# Reviewing an antibody Fv against the caspase-10 death effector domain

The binder covers a patch of helices and loops on a death effector domain (DED) of human caspase-10. Hydrophobic side chains lie beside a loop with exposed backbone, flanked by lysines and acidic residues.

Target sequence: SFREKLLIIDSNLGVQDVENLKFLCIGLVPNKKLEKSSSASDVFEHLLAEDLLSEEDPFFLAELLYIIRQKKLLQHLNC

Starting Fv: VH: QVQLVQSGAEVKKPGASVKVSCKAFGYTFLDYVIHWVRQAPGQGLEWVGWIKPELSITKYAQKFQGRVTMTRDTSISTAYMELSRLRSDDTAVYYCARQDRLGGSDMLAVWGQGTMVTVSS VL: DIQMTQSPSSVSASVGDRVTIACRASQDIDDDLNWYQQRPGKAPQLLIYAADNLYSGVPSRFSGSGSGTDFTLTINSLQPEDFATYYCQQTYVSRTTFGGGTKLEIK

Co-folded model of the target and the binder:
């Protein structure tokens, strides 16, 4: 399922990757919620809630993963 | 000094399109989301959408979905809002505003001067 | 979308009066509520952020309170420059929305 694919992506991201994702999401997610995020899954949850991520439209996440040099993880996304 | 300067007033016929510009000064354009907010004569503020210039990520109010396009030109630190298939009830002042962050909160602290768009036959 | 309802739509008051303006959200928005002042012919200006924090340069006669769904802007000892329209705004989600506004007029 799409949720399982997001968990696989999360398991391959370290602390610095999460901080880089949070940085790239500044302004896109309410700042109060973004500051509380401590894992990639937290960030993904906020992107889903803000309609910036869905199974049908994963392209923003794919771009984020590319920017943080994790392009191998794009294989888990439908793009 | 942080400032947003908008393009001049426009008069359009129904069915046409309008593109309003918002030029940013005094800060790093890519780092801040720009909102567009309109106000019809004698009416309240109505959110149209926002754009984050970095990666050109946008979000639009449902009412405008399919008629509005927000873009930017990073080389001249300018955001744009284009509204198509204009109707008389699109007559309004269109503002751009920068989203700021203070104490973990989001707000619109810097506003452009507004651009009057008049749609009449 | 989160709907923001302001009341009253207008209020008449005199210089020196105390005025209270209400804003109600259609759902719990925590304290993610801002207040703006708009004078005729001008862009809105931020007054209060996160329900009760005064923005820089805003006179102390302005105060905000509330959380959850019910919020209040209070102006103590009205001054001539306070006659304007006031708007609340939720920022609990990125699809922000404004209240309908409250026009404060001189009696």

All structures and binding effects described here are computed predictions, not measurements. Numbering is sequential along each chain, rather than by an antibody scheme. Each mutant is made from the baseline, the best design so far, and compared with it.

## Asparagine in place of heavy-chain Val33, proline in place of heavy-chain Arg101, arginine in place of light-chain Asn53

Under these substitutions, predicted affinity moves downward. Asn33 adds a hydrogen bond to the backbone of target Gly27, while Pro101 bonds to target Asn31 but leaves Ile26. Heavy-chain Gly104 loses its backbone bond to target Lys32, and Arg53 makes no lasting contact. The losses may outweigh the gains, and the baseline stands.

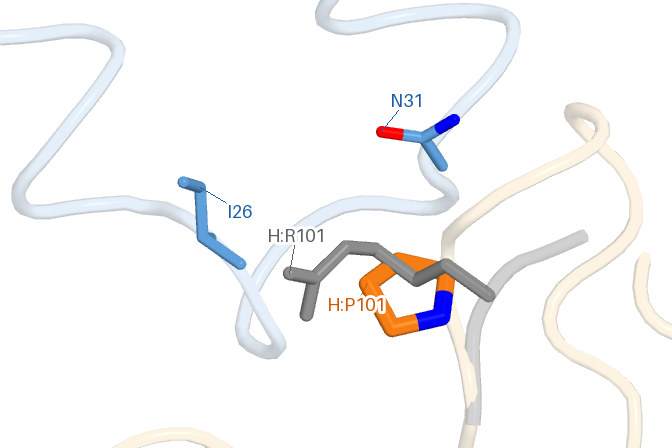
Proline in place of heavy-chain Arg101 near target Ile26 and Asn31, with the old side chain gray, the new one orange and target residues blue. These views use one predicted model apiece and draw its polar contacts as dashes; the description keeps to bonds found in a majority of the models.

## Glutamine in place of light-chain Tyr92

This substitution essentially leaves predicted binding as it was and is not kept. The ring's packing against target Lys33 disappears but the backbone hydrogen bond survives, suggesting that the ring contributes little.

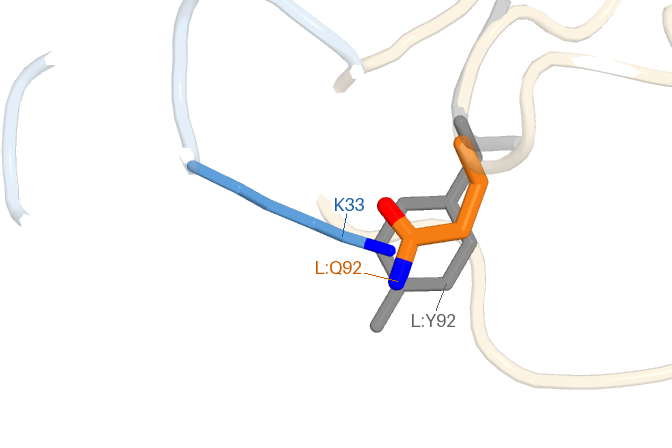
Glutamine in place of light-chain Tyr92, beside target Lys33.

## Heavy-chain valine in place of Lys52, arginine in place of Gly104, asparagine in place of Ser105

In this mutant, modelled recognition is poorer than in the baseline. Val52 still meets target Leu28 but cannot reproduce lysine's hydrogen bond to the Ile26 backbone. Arg104 brings positive charge near target Lys32 and Lys36, probably causing repulsion, and light-chain Asp30 loses its salt bridge to Lys32.

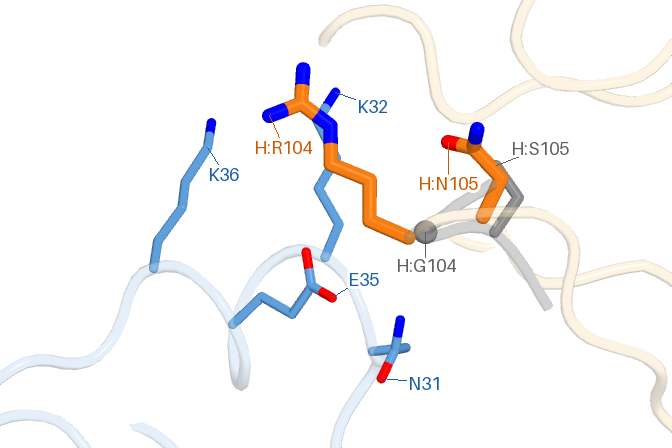
Heavy-chain arginine in place of Gly104 and asparagine in place of Ser105, near target Asn31, Lys32 and Lys36.

## Lysine in place of heavy-chain Ile57, isoleucine in place of heavy-chain Gln99, glycine in place of light-chain Thr91

With these substitutions, the binder is expected to bind far less tightly. The complex cannot be modelled reliably, so its contacts are uncertain. Ile57 normally rests against target Leu28 and Phe60, a hydrophobic spot that plausibly disfavors a charge.

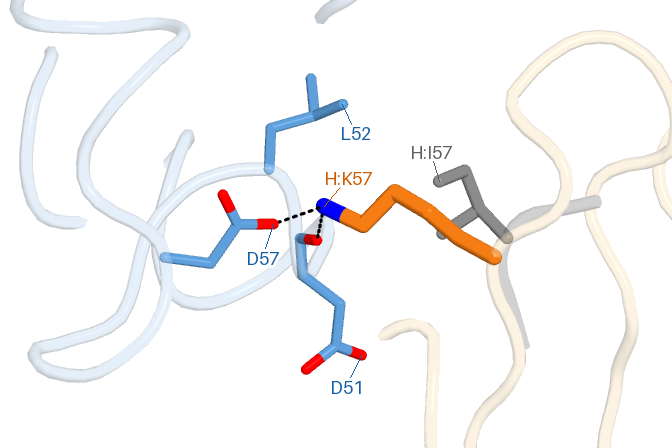
Lysine in place of heavy-chain Ile57, with the old binder overlaid on the new pose near target Asp51, Leu52 and Asp57.

## Heavy-chain methionine in place of Lys52, serine in place of Arg101, asparagine in place of Ser105

Under this combination, computed affinity falls. Target Ile26 loses both the hydrogen bond from Lys52 and the packing from Arg101, and the salt bridge between light-chain Asp30 and target Lys32 breaks. Like valine, methionine preserves contact with target Leu28, hinting that lysine's amine matters.

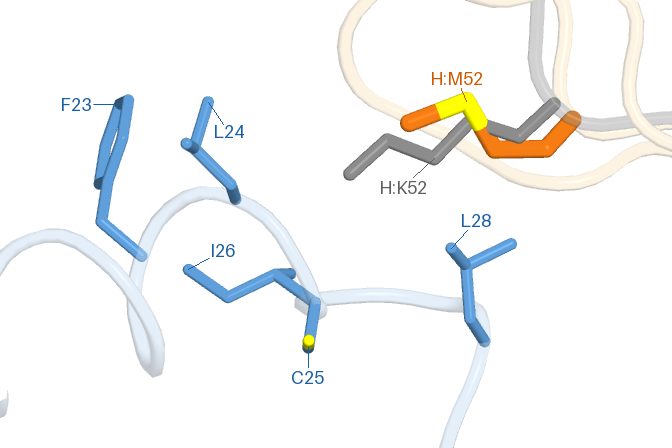
Methionine in place of heavy-chain Lys52, near target Leu24, Ile26 and Leu28.

## Aspartate in place of heavy-chain Glu54, arginine in place of heavy-chain Gln99, lysine in place of light-chain Asn53

What these substitutions do is reduce predicted binding. Arg99 gains a hydrogen bond to the backbone of target Gly27, but heavy-chain Arg101 and Asp106 lose their packing against target Ile26 and Asn31, respectively. The bulkier residue may disturb its loop. Neither Asp54 nor Lys53 holds a contact.

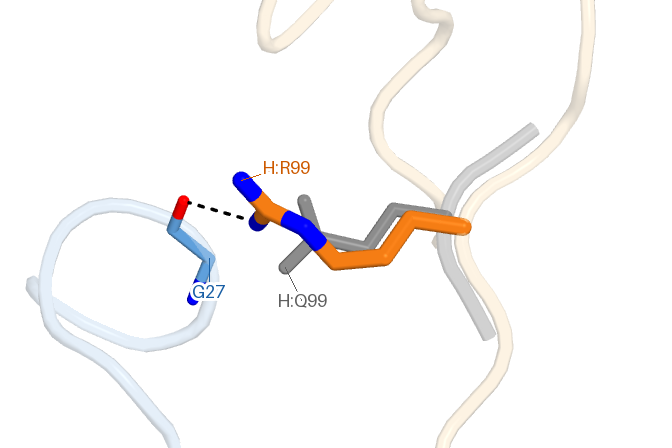
Arginine in place of heavy-chain Gln99, beside target Gly27.

## Histidine in place of heavy-chain Lys59 and light-chain Thr91, tyrosine in place of light-chain Val93

In this mutant, predicted recognition falls below the baseline's. His59 keeps the hydrogen bond to the backbone of target Glu50 but forfeits the salt bridge. Tyr93 adds packing against target Ala49 and Glu50, apparently too little to offset this and other losses at target Ile26, Leu28 and Lys32.

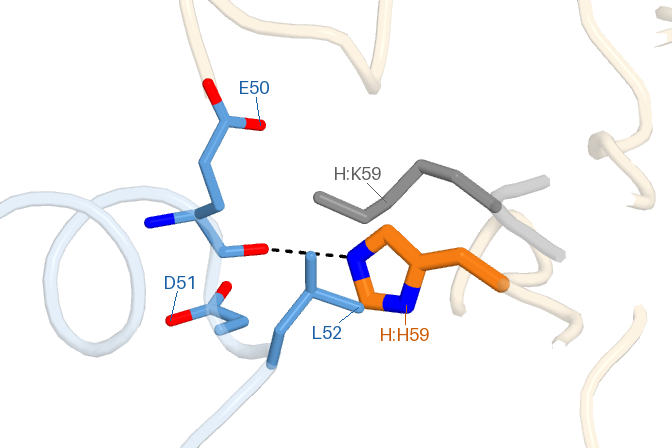
Histidine in place of heavy-chain Lys59, near target Glu50, Asp51 and Leu52.

## Phenylalanine in place of heavy-chain Leu55

With phenylalanine, the binder is expected to bind more tightly. Leucine reaches only target Ile67, whereas the ring also meets Leu24, Phe60 and Glu63, probably covering this largely hydrophobic helical surface more fully. This mutant becomes the baseline.

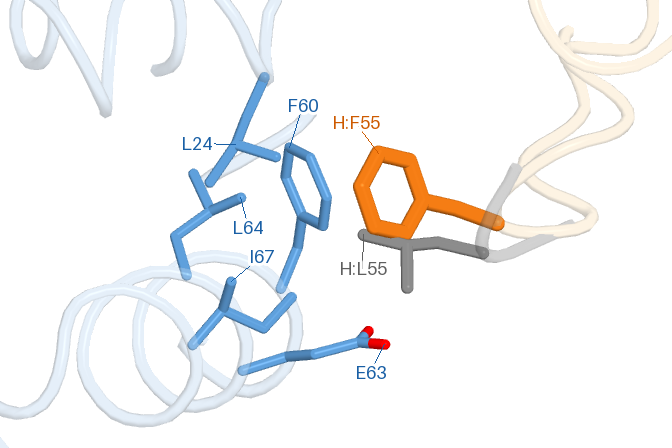
Phenylalanine in place of heavy-chain Leu55, among target Leu24, Phe60, Glu63 and Ile67.

## Arginine in place of heavy-chain Lys59, lysine in place of heavy-chain Arg101, phenylalanine in place of light-chain Thr91

Under these substitutions, predicted affinity drops sharply. Arg59 shifts from target Glu50 to Asp51 and Leu52, Lys101 loses target Ile26, and Phe91 only grazes target Pro30. Contacts with target Leu28, Asn31 and Lys32 also thin out, so conserving charge does not conserve the interface.

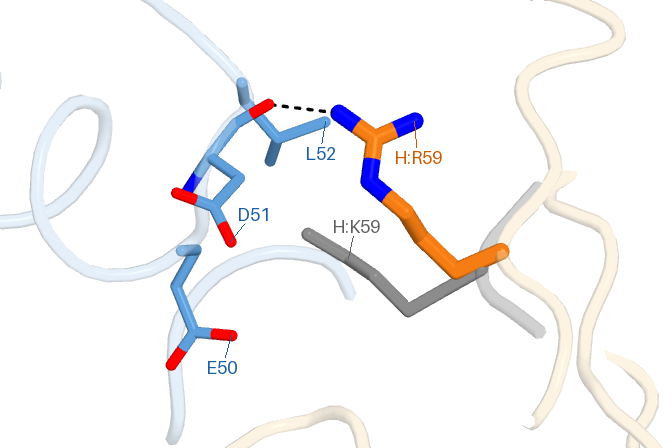
Arginine in place of heavy-chain Lys59, near target Glu50, Asp51 and Leu52.

## Tryptophan in place of heavy-chain Ile57, glutamate in place of light-chain Asp31, histidine in place of light-chain Val93

The net effect is to reduce modelled binding slightly. Trp57 extends onto target Glu63, Leu64 and Ile67, but heavy-chain Phe55 loses target Phe60 and Glu63, so the two rings may compete for one surface. Glu31 retains the salt bridge to target Lys32.

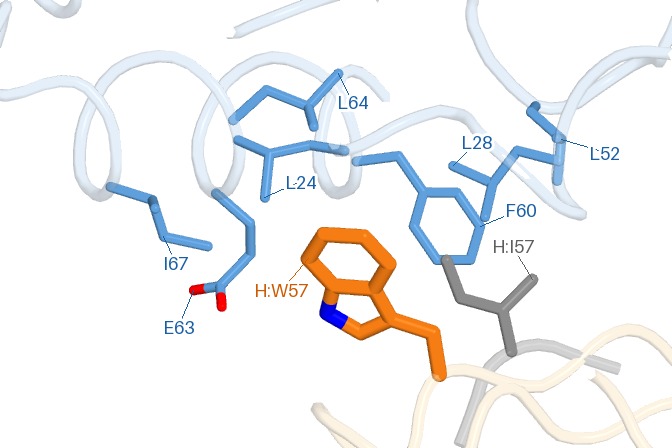
Tryptophan in place of heavy-chain Ile57, among target Leu28, Phe60, Glu63, Leu64 and Ile67.

## Heavy-chain leucine in place of Trp50, tyrosine in place of Gly104 and Asp106

In this mutant, computed recognition is far poorer than in the baseline. Leu50 scarcely reaches target Leu28, where tryptophan sits closely, and Tyr104 lacks glycine's backbone bond to target Lys32. The tyrosines add hydrogen bonds to target Gly27, Val29 and Glu35, which evidently do not compensate.

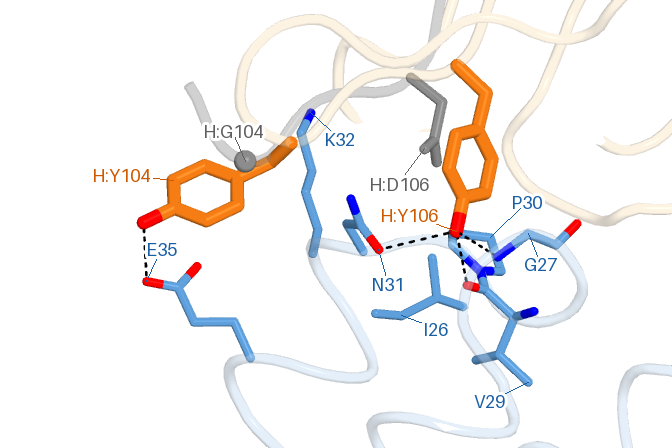
Tyrosine in place of heavy-chain Gly104 and Asp106, near target Gly27, Val29, Asn31, Lys32 and Glu35.

## Heavy-chain asparagine in place of Val33, glycine in place of Ser105, isoleucine in place of Met107

With these substitutions, tighter binding is expected, and all three enter the baseline. Asn33 bonds to the backbone of target Gly27. The backbones of Gly105 and heavy-chain Leu102 bond to target Asn31, although heavy-chain Gly104 releases target Lys32. Ile107 makes no lasting contact. Glycine's flexibility may help the loop settle, but no substitution can be credited alone.

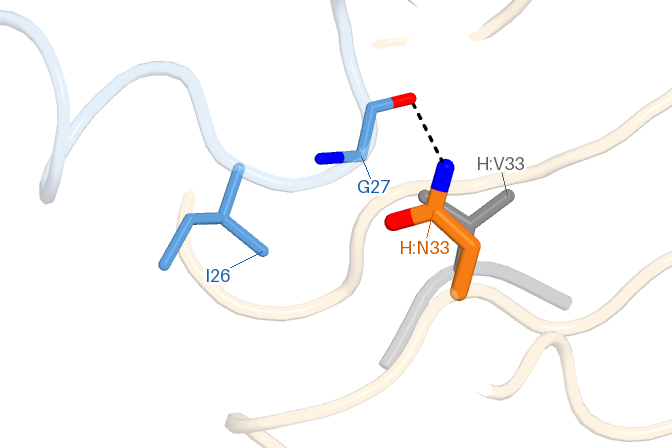
Asparagine in place of heavy-chain Val33, beside target Ile26 and Gly27.

## Glycine in place of heavy-chain Ser56, proline in place of heavy-chain Arg101, histidine in place of light-chain Tyr55

Under this set, predicted affinity hardly moves, and the baseline stands. Pro101 leaves target Ile26 and both new backbone bonds to Asn31 vanish, while heavy-chain Asp106 gains target Pro30. Gly56 and His55 hold no contacts. These changes do not readily explain the tie.

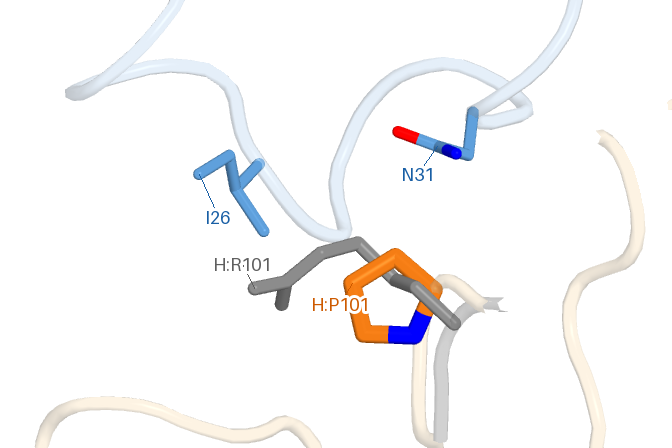
Proline in place of heavy-chain Arg101, near target Ile26 and Asn31.

## Valine in place of heavy-chain Ile57, proline in place of heavy-chain Arg101, histidine in place of light-chain Tyr55

These substitutions basically leave computed binding unchanged and are not kept. Val57 retains target Leu28 and Phe60, and heavy-chain Phe55 gains target Leu64. Pro101 forms a backbone bond to target Asn31 as heavy-chain Leu102 and Gly105 lose theirs, perhaps an even trade overall.

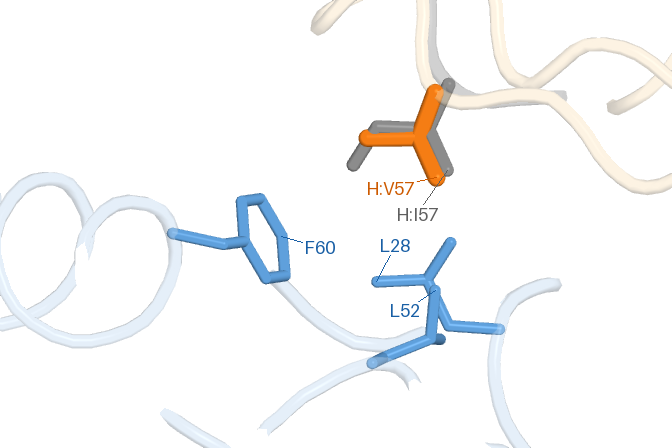
Valine in place of heavy-chain Ile57, near target Leu28, Leu52 and Phe60.

## Valine in place of heavy-chain Ile57, proline in place of heavy-chain Arg101, arginine in place of light-chain Asn53

In this mutant, predicted recognition is slightly improved, making it the baseline. Val57 keeps isoleucine's contacts, Pro101 loses target Ile26, and heavy-chain Phe55 trades target Glu63 for Leu64. Here the bonds from heavy-chain Leu102 and Gly105 to target Asn31 survive, which may explain the edge. Arg53 has no lasting contact, so its role is unclear.

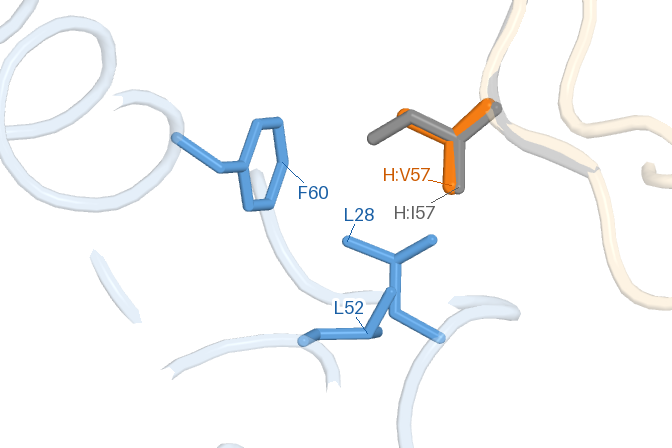
Valine in place of heavy-chain Ile57, beside target Leu28, Leu52 and Phe60.

## Alanine in place of heavy-chain Glu54, glycine in place of heavy-chain Ser56, serine in place of light-chain Asp52

With these substitutions, the binder is expected to bind about as tightly, and the baseline stays. Glu54 only brushes target Leu24 and none of the new residues holds a contact, consistent with peripheral positions.

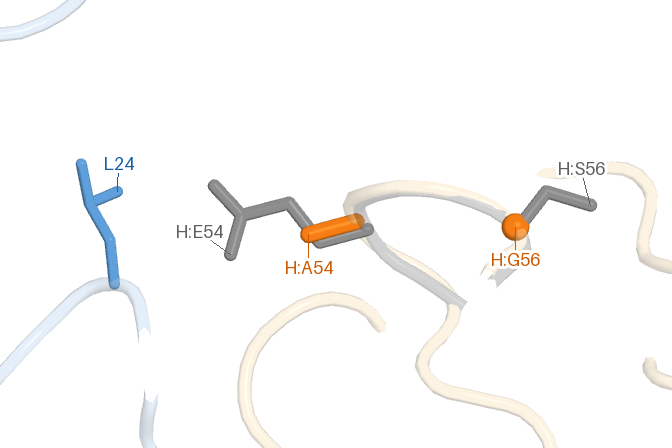
Heavy-chain alanine in place of Glu54 and glycine in place of Ser56, near target Leu24.

## Leucine in place of heavy-chain Phe55

Under this reversion, predicted affinity barely moves, and phenylalanine is retained. Leucine keeps target Phe60 but loses Leu24, Leu64 and Ile67. A new hydrogen bond from heavy-chain Lys52 to the target Leu24 backbone may compensate. The ring's earlier advantage seems to depend on the surrounding sequence.

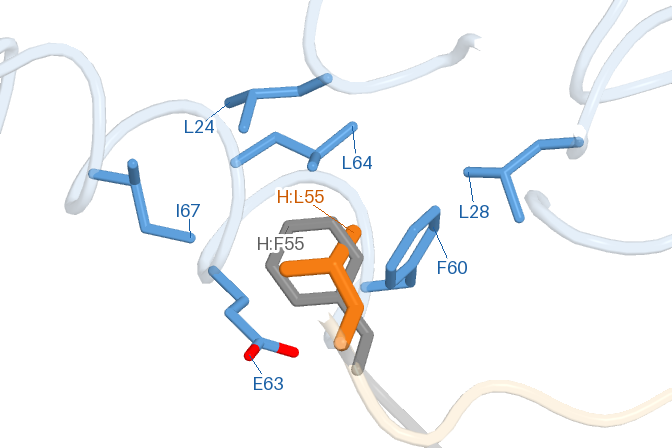
Leucine in place of heavy-chain Phe55, among target Leu24, Phe60, Leu64 and Ile67.

## The resulting design

The best design carries heavy-chain Asn33, Phe55, Val57, Pro101, Gly105 and Ile107, plus light-chain Arg53. It is predicted to bind far better than the starting Fv, with a confidently modelled interface.

Final Fv: VH: QVQLVQSGAEVKKPGASVKVSCKAFGYTFLDYNIHWVRQAPGQGLEWVGWIKPEFSVTKYAQKFQGRVTMTRDTSISTAYMELSRLRSDDTAVYYCARQDPLGGGDILAVWGQGTMVTVSS VL: DIQMTQSPSSVSASVGDRVTIACRASQDIDDDLNWYQQRPGKAPQLLIYAADRLYSGVPSRFSGSGSGTDFTLTINSLQPEDFATYYCQQTYVSRTTFGGGTKLEIK

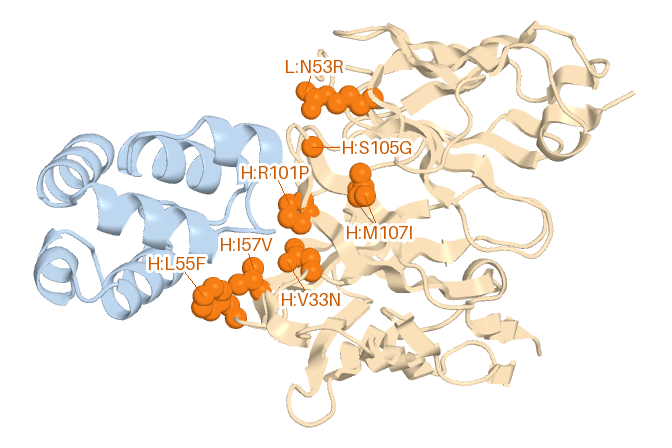
The whole final complex, with the target pale blue, the binder pale orange and side chains that differ from the start as orange spheres.

## What this target wants from a binder

The predictions favor hydrophobic cover over target Leu24, Leu28, Phe60, Leu64 and Ile67. The heavy chain supplies it through Trp50, valine or isoleucine at 57, and Phe55, although leucine does about as well there in the final setting.

They also favor hydrogen bonds to exposed target backbone, from heavy-chain Lys52 to Ile26, Asn33 to Gly27 and Asp106 to Asn31. Heavy-chain glycines at 104 and 105 appear to suit the close approach around target Asn31. Heavy-chain Asn33 and Pro101 occur in both improved and poorer mutants, so neither guarantees a gain.

The favored designs keep charges complementary: light-chain Asp30, Asp31 and Asp32 face target Lys32, and heavy-chain Lys59 pairs with target Glu50.

Substitutions to avoid, all judged in combinations, lie in the heavy chain: replacing Lys52, Lys59 or Gln99, shrinking Trp50, adding charge at 57, or putting bulky residues at 104 and 106. Extra contacts are no assurance of better predicted binding when established ones are lost.